# Designing a helical minibinder against an ankyrin repeat protein

An exposed patch of aromatic side chains bordered by polar and charged groups poses a double problem: a binder must cover the nonpolar surface while compensating the polar groups for any water it displaces. The target here, an ankyrin repeat domain-containing protein from the Bacteroidota/Chlorobiota group, presented such a site. Every structure and effect described below was computed, not measured.

Target sequence: MKKIIFTLLILISGFLKAQNTAVFEAARTNDLKTIENFIKEGNDINLLNSSGYSLLILSVYNNNYEVASYLISQKANLDIQDSSGNSALMGACFKGYSSLVELLLIHKASPDLVNYNKANALFFAATFGQVKCVEILLKYKINTHQKDIFGKTALDYALNQENDSIVSLLK

Starting binder, 70 residues: MTKEEILKEIEELKAEIRETKKAIFALFFSDKGSEGMDPKRRNAKLNELFIKYDEQMKELRKLKKMLKNA

Folding the sequences together gives this model.
Amino acid sequence: MKKIIFTLLILISGFLKAQNTAVFEAARTNDLKTIENFIKEGNDINLLNSSGYSLLILSVYNNNYEVASYLISQKANLDIQDSSGNSALMGACFKGYSSLVELLLIHKASPDLVNYNKANALFFAATFGQVKCVEILLKYKINTHQKDIFGKTALDYALNQENDSIVSLLK
Amino acid sequence: MTKEEILKEIEELKAEIRETKKAIFALFFSDKGSEGMDPKRRNAKLNELFIKYDEQMKELRKLKKMLKNA
Repeated sequence: MKKIIFTLLILISGFLKAQNTAVFEAARTNDLKTIENFIKEGNDINLLNSSGYSLLILSVYNNNYEVASYLISQKANLDIQDSSGNSALMGACFKGYSSLVELLLIHKASPDLVNYNKANALFFAATFGQVKCVEILLKYKINTHQKDIFGKTALDYALNQENDSIVSLLK
Repeated sequence: MTKEEILKEIEELKAEIRETKKAIFALFFSDKGSEGMDPKRRNAKLNELFIKYDEQMKELRKLKKMLKNA
């Protein structure tokens, strides 16, 4: 009796690990059906992989709008921060995924989060030349005066790069 | 510099910028890219890459201004 129960617990643990691996891969590859089944089975929508990434973070970093939209509709936490303190919003701004930036902000992702470098999403949009993302962030009252660990704002980086479009938006 | 020389330098710099952004993404936004790296070393590398990116973008805009005036 005890050996059978112990063996069953080991097999269940291995199955759950395989299922979790598959669902994180589904988030990377825009496999909506696998994500839907995982959530409908009552699994934790905010589950983190071993590197601290949520399903939403992986879907957004990979520009997987369908999976990201589904997870948002199912009340995923939009403000989970990865092992660098980066949120889904910050990664979308780095990559210039303006439709995902707007989707996250419409659903109340916090524009006020800072990563472990004290940078907010505006830092990523401005530093990496994502003009449309800067415009969207300004509509949602992002803190334009946030200073990173070097004491620099998004405007400081745009000035150093001589990015006239972003300088004009942030002045 | 000639227009052809400026255009060649712009394309080479864009390729370098693409590699710098890829390295930043791997360290900052990829669950695989910083695997096994000491956090202090990762942060030092990221800071190095951000400085490099800023300088590359400044040079790119300089070249684009030269092209417009050529």

The binder's first helix lay against target Tyr61, Phe94 and Phe124, and the following loop reached target Arg28. Its second helix ran past target Phe123, Phe128 and Phe150 to a polar edge around Glu162. Each trial mutated the best design so far, called the baseline.

## Trial 1: Leu27Met and Phe29Leu

In the first helix, Leu27 grazed target Ser84, while Phe29 nestled among target Tyr61, Asn86, Met90, Gly91, Phe94 and Phe124. Calculations indicated that Leu27Met with Phe29Leu disfavored complex formation, so the baseline stood.

The binder shifted, with Met27 brushing target Tyr53 and Leu29 retaining only target Tyr61. Leucine probably filled the pocket less well than the ring, though the two mutations were not separated.

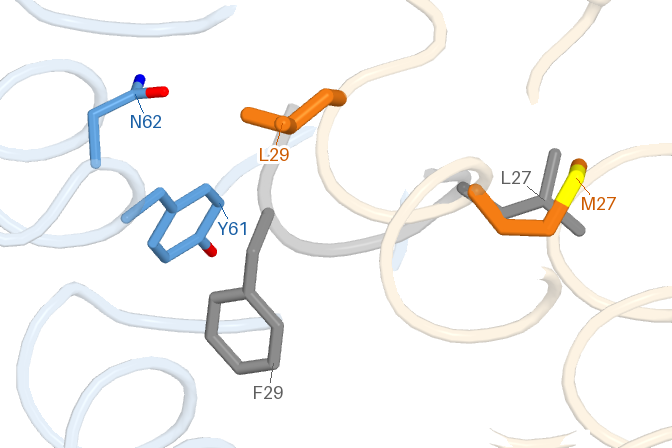
Phe29Leu and Leu27Met near target Tyr61 and Asn62, with the old binder laid onto the new pose, old side chains gray, new ones orange and target residues blue. These views use one predicted model apiece and draw its polar contacts as dashes; the discussion ignores those that don't recur across predictions.

## Trial 2: Phe29Ser and Lys58Gln

Consider Phe29Ser, in the same pocket, together with Lys58Gln, where the second helix skimmed target Asn160, Gln161 and Glu162. The pair was predicted to hurt binding and was dropped.

Ser29 touched target Tyr61 and hydrogen-bonded to target Lys95, while Gln58 rested on target Asn160. Binder Phe28 took over part of the pocket but lost its backbone hydrogen bond to target Asn86. A small polar group apparently could not replace a buried ring.

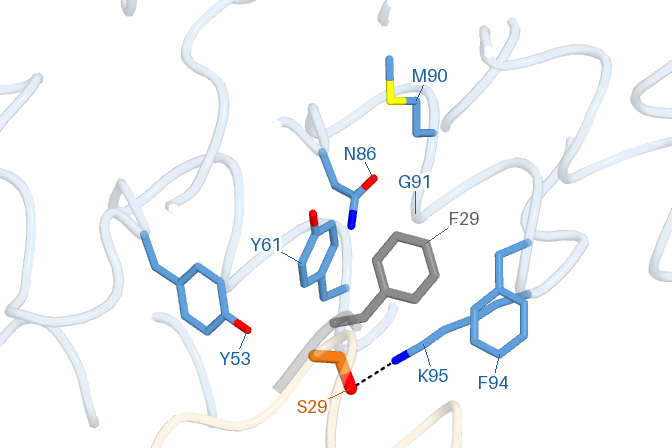
Phe29Ser among target Tyr61, Asn86, Met90, Phe94 and Lys95.

## Trial 3: Phe25Tyr and Asn47Glu

Phe25, in the first helix, lay against target Phe94 and Lys95, and Asn47, in the second, against target Phe150. Adding Phe25Tyr and Asn47Glu was expected to tighten binding, and both entered the baseline.

The new side chains kept the same partners, while binder Lys21 gained contact with target Phe94 and the backbone of binder Phe28 hydrogen-bonded to target Ser84. Other packing was lost, so the contacts neither explained the gain clearly nor singled out either mutation.

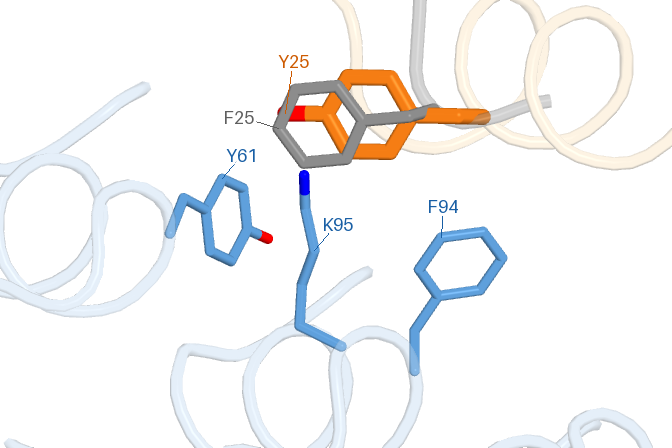
Phe25Tyr beside target Tyr61, Phe94 and Lys95.

## Trial 4: Glu47His and Phe50Tyr

On the second helix, Glu47 touched target Phe150, and Phe50 met target Phe123, Phe150 and Tyr157. Per the model, Glu47His with Phe50Tyr probably lowered affinity, and neither was kept.

Both positions retained their partners, although binder Phe28 lost its backbone hydrogen bond to target Ser84. Removing the charge or placing a hydroxyl among aromatic rings could have been the cost.

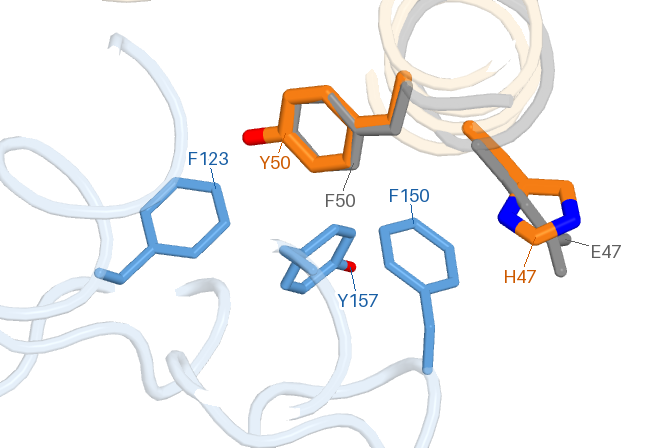
Phe50Tyr and Glu47His against target Phe123, Phe150 and Tyr157.

## Trial 5: Phe29Met and Leu46His

Binder Phe29 filled its pocket and made a backbone hydrogen bond to target Tyr53; Leu46, in the second helix, grazed target Asn117. With Phe29Met and Leu46His, the modelled interaction was severely undermined, and the baseline stayed.

The binder moved, leaving Met29 against target Lys95 and His46 just reaching target Asn86. Flexible methionine may have been a poor substitute for a flat ring, though histidine could have contributed.

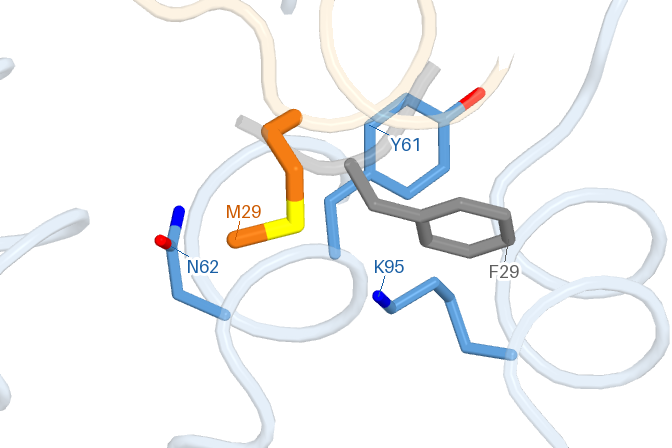
Phe29Met near target Tyr61, Asn62 and Lys95, with the old binder laid onto the new pose.

## Trial 6: Arg61Glu

Binder Arg61, late in the second helix, rested on target Asn163. Calculations indicated that Arg61Glu disfavored association, so arginine was retained.

The new glutamate sat against target Glu162. Repulsion between the neighboring carboxylates was the likely penalty.

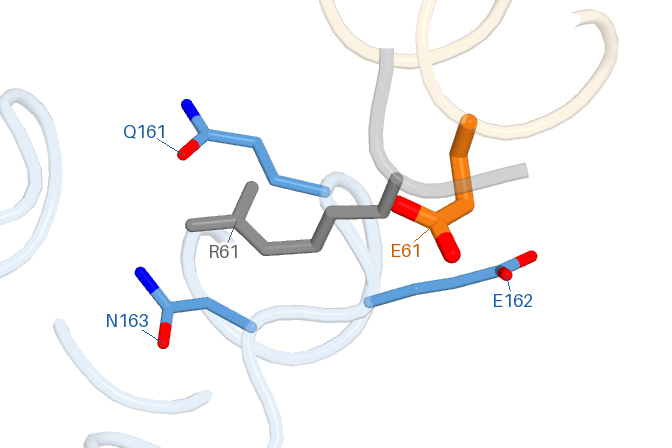
Arg61Glu beside target Gln161, Glu162 and Asn163.

## Trial 7: Tyr25Trp

Take Tyr25Trp, which enlarged the binder ring lying on target Phe94 and Lys95. It was predicted to help binding and joined the baseline.

Trp25 kept both partners and also reached target Tyr61. The broader indole probably covered more of the aromatic surface bordering the pocket.

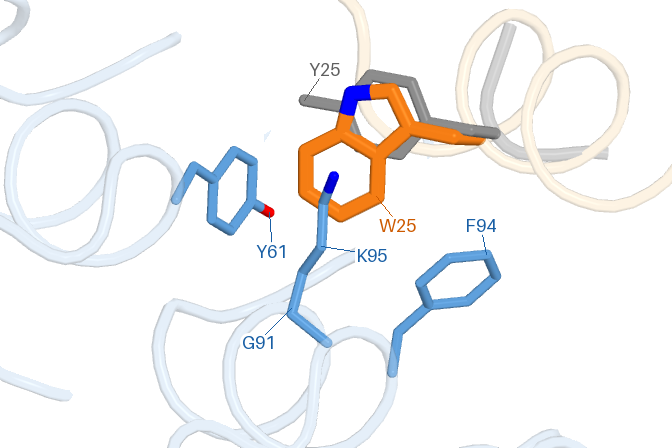
Tyr25Trp among target Tyr61, Gly91, Phe94 and Lys95.

## Trial 8: Trp25Arg

Binder Trp25 now spanned target Tyr61, Phe94 and Lys95. Introducing Trp25Arg was expected to make binding much weaker, and tryptophan stayed.

The variant could not be placed reliably, so its contacts were unknown. Plausibly, arginine sacrificed aromatic packing while bringing positive charge near target Lys95.

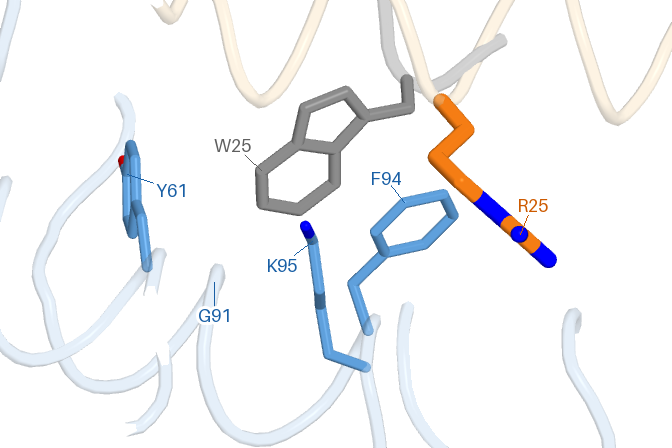
Trp25Arg with target Tyr61, Gly91, Phe94 and Lys95.

## Trial 9: Trp25Tyr and Met57Trp

Binder Trp25 covered the same patch, and Met57, in the second helix, touched target Gln161. According to the model, Trp25Tyr with Met57Trp probably reduced affinity, leaving the baseline unchanged.

Tyr25 traded packing against target Tyr61 for a hydrogen bond to its backbone, and Trp57 found no new partner. Undoing the gain of trial 7 could account for the loss, so the effect of Trp57 remained uncertain.

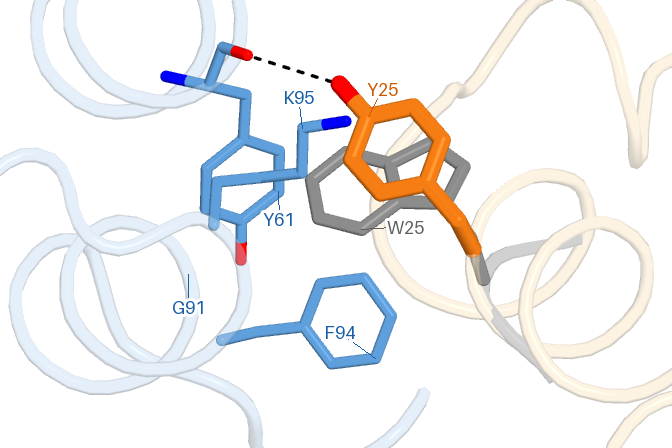
Trp25Tyr beside target Tyr61, Gly91, Phe94 and Lys95.

## Trial 10: Trp25Tyr and Arg42Lys

Here Trp25Tyr accompanied Arg42Lys, which replaced a second-helix arginine hydrogen-bonded to target Asn117. Owing to this pair, the predicted interaction was weakened, and both were discarded.

Tyr25 did not reach target Tyr61, and Lys42 gave up the hydrogen bond, only brushing target Ser84. The shorter reach of either side chain may have mattered.

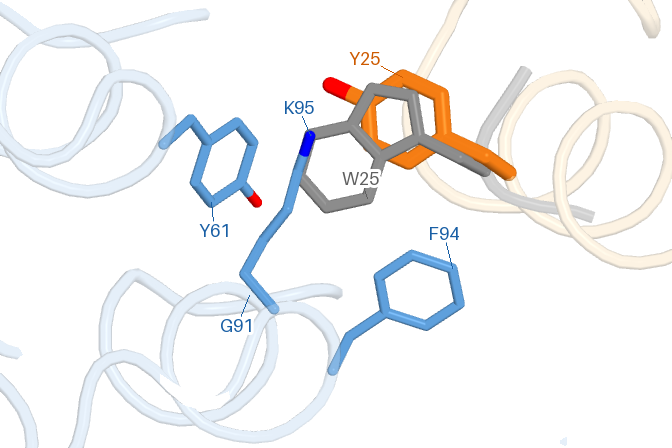
Trp25Tyr near target Tyr61, Gly91, Phe94 and Lys95.

## Trial 11: Glu47Tyr

Binder Glu47 leaned on target Phe150. Calculations indicated that Glu47Tyr disfavored complex formation, so glutamate remained.

Tyr47 touched the same ring, and the contacts offered no explanation. An aromatic neighbor was evidently not reason enough for an aromatic side chain.

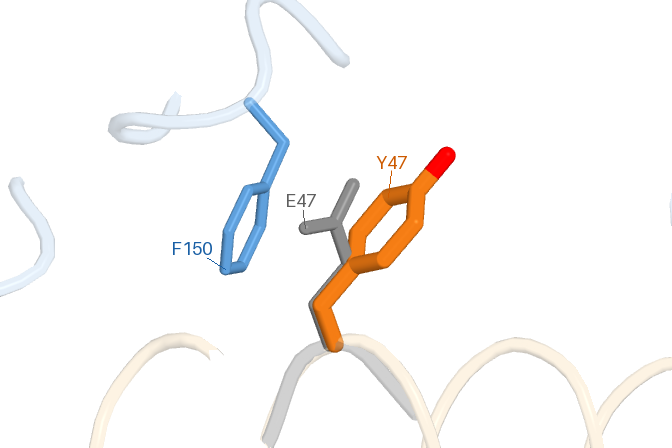
Glu47Tyr against target Phe150.

## Trial 12: Glu35Phe and Tyr53Lys

Now consider Glu35Phe, at a loop position without a lasting target contact, and Tyr53Lys, where the binder's second helix met target Thr127, Phe128 and Gln161. Together they were predicted to hurt binding badly and were rejected.

Phe35 likewise found no steady partner. Lys53 still touched target Phe128 and hydrogen-bonded to the backbone of target Thr127. Lost ring-to-ring packing was the likelier cause, although a loop effect could not be excluded.

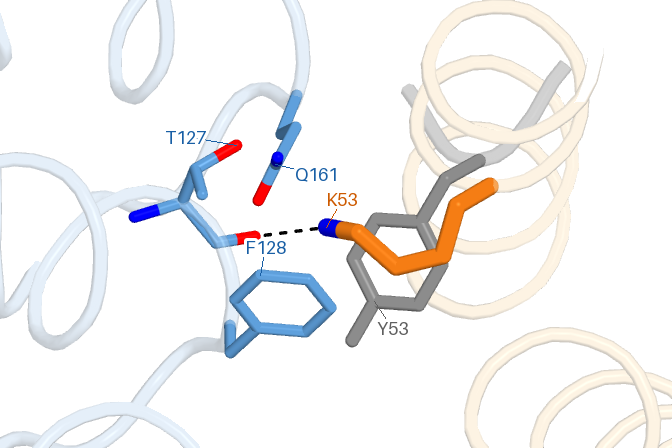
Tyr53Lys beside target Thr127, Phe128 and Gln161.

## Trial 13: Phe29Glu and Arg42Leu

Binder Phe29 occupied the largely nonpolar pocket, and binder Arg42 hydrogen-bonded to target Asn117. Adding Phe29Glu and Arg42Leu was expected to weaken binding greatly, so the baseline held.

In a shifted pose, Glu29 left the pocket, forming a salt bridge with target Arg28 and a hydrogen bond with target Asn62. Leu42 only skimmed target Ser83 and Ser84. The new polar contacts apparently could not repay the lost burial and arginine hydrogen bond.

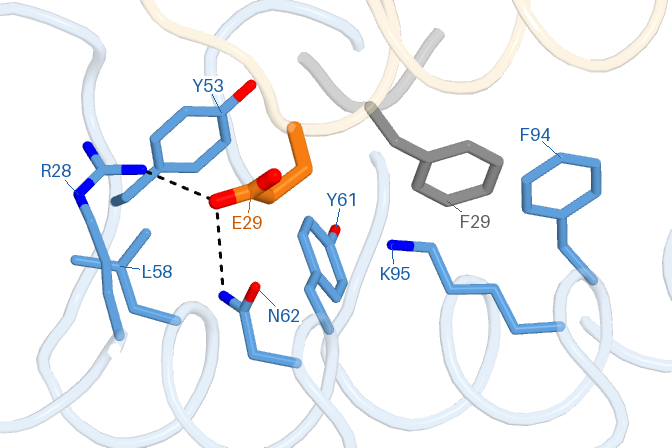
Phe29Glu with target Arg28, Leu58, Tyr61, Asn62 and Phe94.

## Trial 14: Phe28Glu and Lys58Arg

Phe28, in the first helix, touched target Asn117 and Phe124, its backbone hydrogen-bonding to target Ser84 and Asn86. Binder Lys58 lay against target Gln161 and Glu162. Per the model, Phe28Glu with Lys58Arg probably boosted affinity, and both entered the baseline.

Glu28 kept the backbone bonds and the Phe124 contact while adding a hydrogen bond to target Asn86. Arg58 hydrogen-bonded to the backbone and side chain of target Asn160, beside acidic Glu162. Better polar pairing at either site may have outweighed the hydrogen bonds lost to target Asn117.

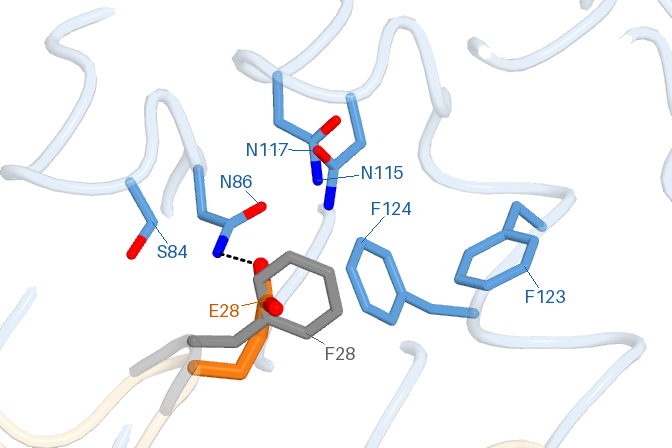
Phe28Glu among target Ser84, Asn86, Asn117 and Phe124.

## Trial 15: Tyr53Glu

Binder Tyr53 rested on target Thr127 and Phe128. Due to Tyr53Glu, the computed interaction was severely undermined, and tyrosine was kept.

No dependable pose emerged. Since the variant carrying lysine here also fared badly, losing the ring probably mattered more than the sign of the charge.

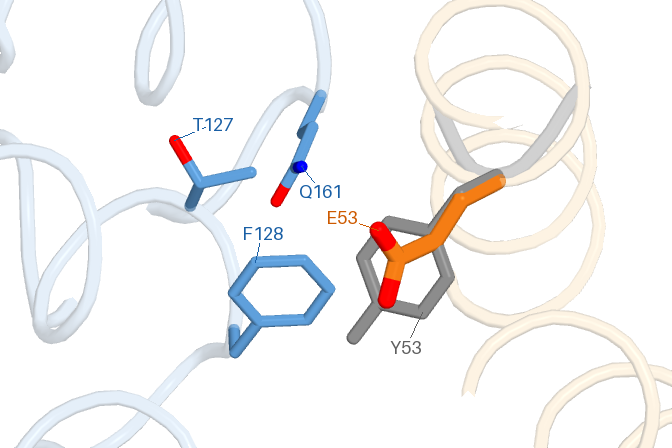
Tyr53Glu near target Thr127, Phe128 and Gln161, with the variant laid onto the earlier design's pose.

## The resulting design and what the target favors

The best design came from trial 14 and carried Phe25Trp, Phe28Glu, Asn47Glu and Lys58Arg. Its predicted binding was far better than that of the start, and its interface was modelled with confidence.

Final sequence: MTKEEILKEIEELKAEIRETKKAIWALEFSDKGSEGMDPKRRNAKLEELFIKYDEQMRELRKLKKMLKNA

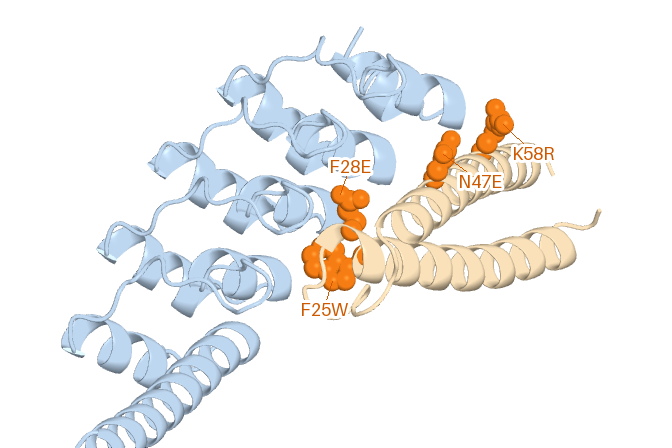
The final complex, with the target pale blue, the binder pale orange and side chains that differ from the start as orange spheres.

The predictions favored an aromatic core on the binder: Phe29 in the pocket lined by target Tyr61, Met90, Phe94 and Phe124, Trp25 across its rim, and Phe50 and Tyr53 over target Thr127 and Phe128. Single mutations supported Trp25 and Tyr53, whereas the evidence for Phe29 and Phe50 came from paired changes.

Around that core, they favored matched polar side chains: Glu28 at target Asn86, and Arg58 and Arg61 along the edge around target Glu162. Binder Glu47 and Arg42 were best retained, while Asp31 formed a salt bridge with target Arg28 but was never varied. The predictions argued against nonaromatic replacements at binder positions 25, 29 and 53, a negative charge at binder position 61, and extra bulk that reached no new partner.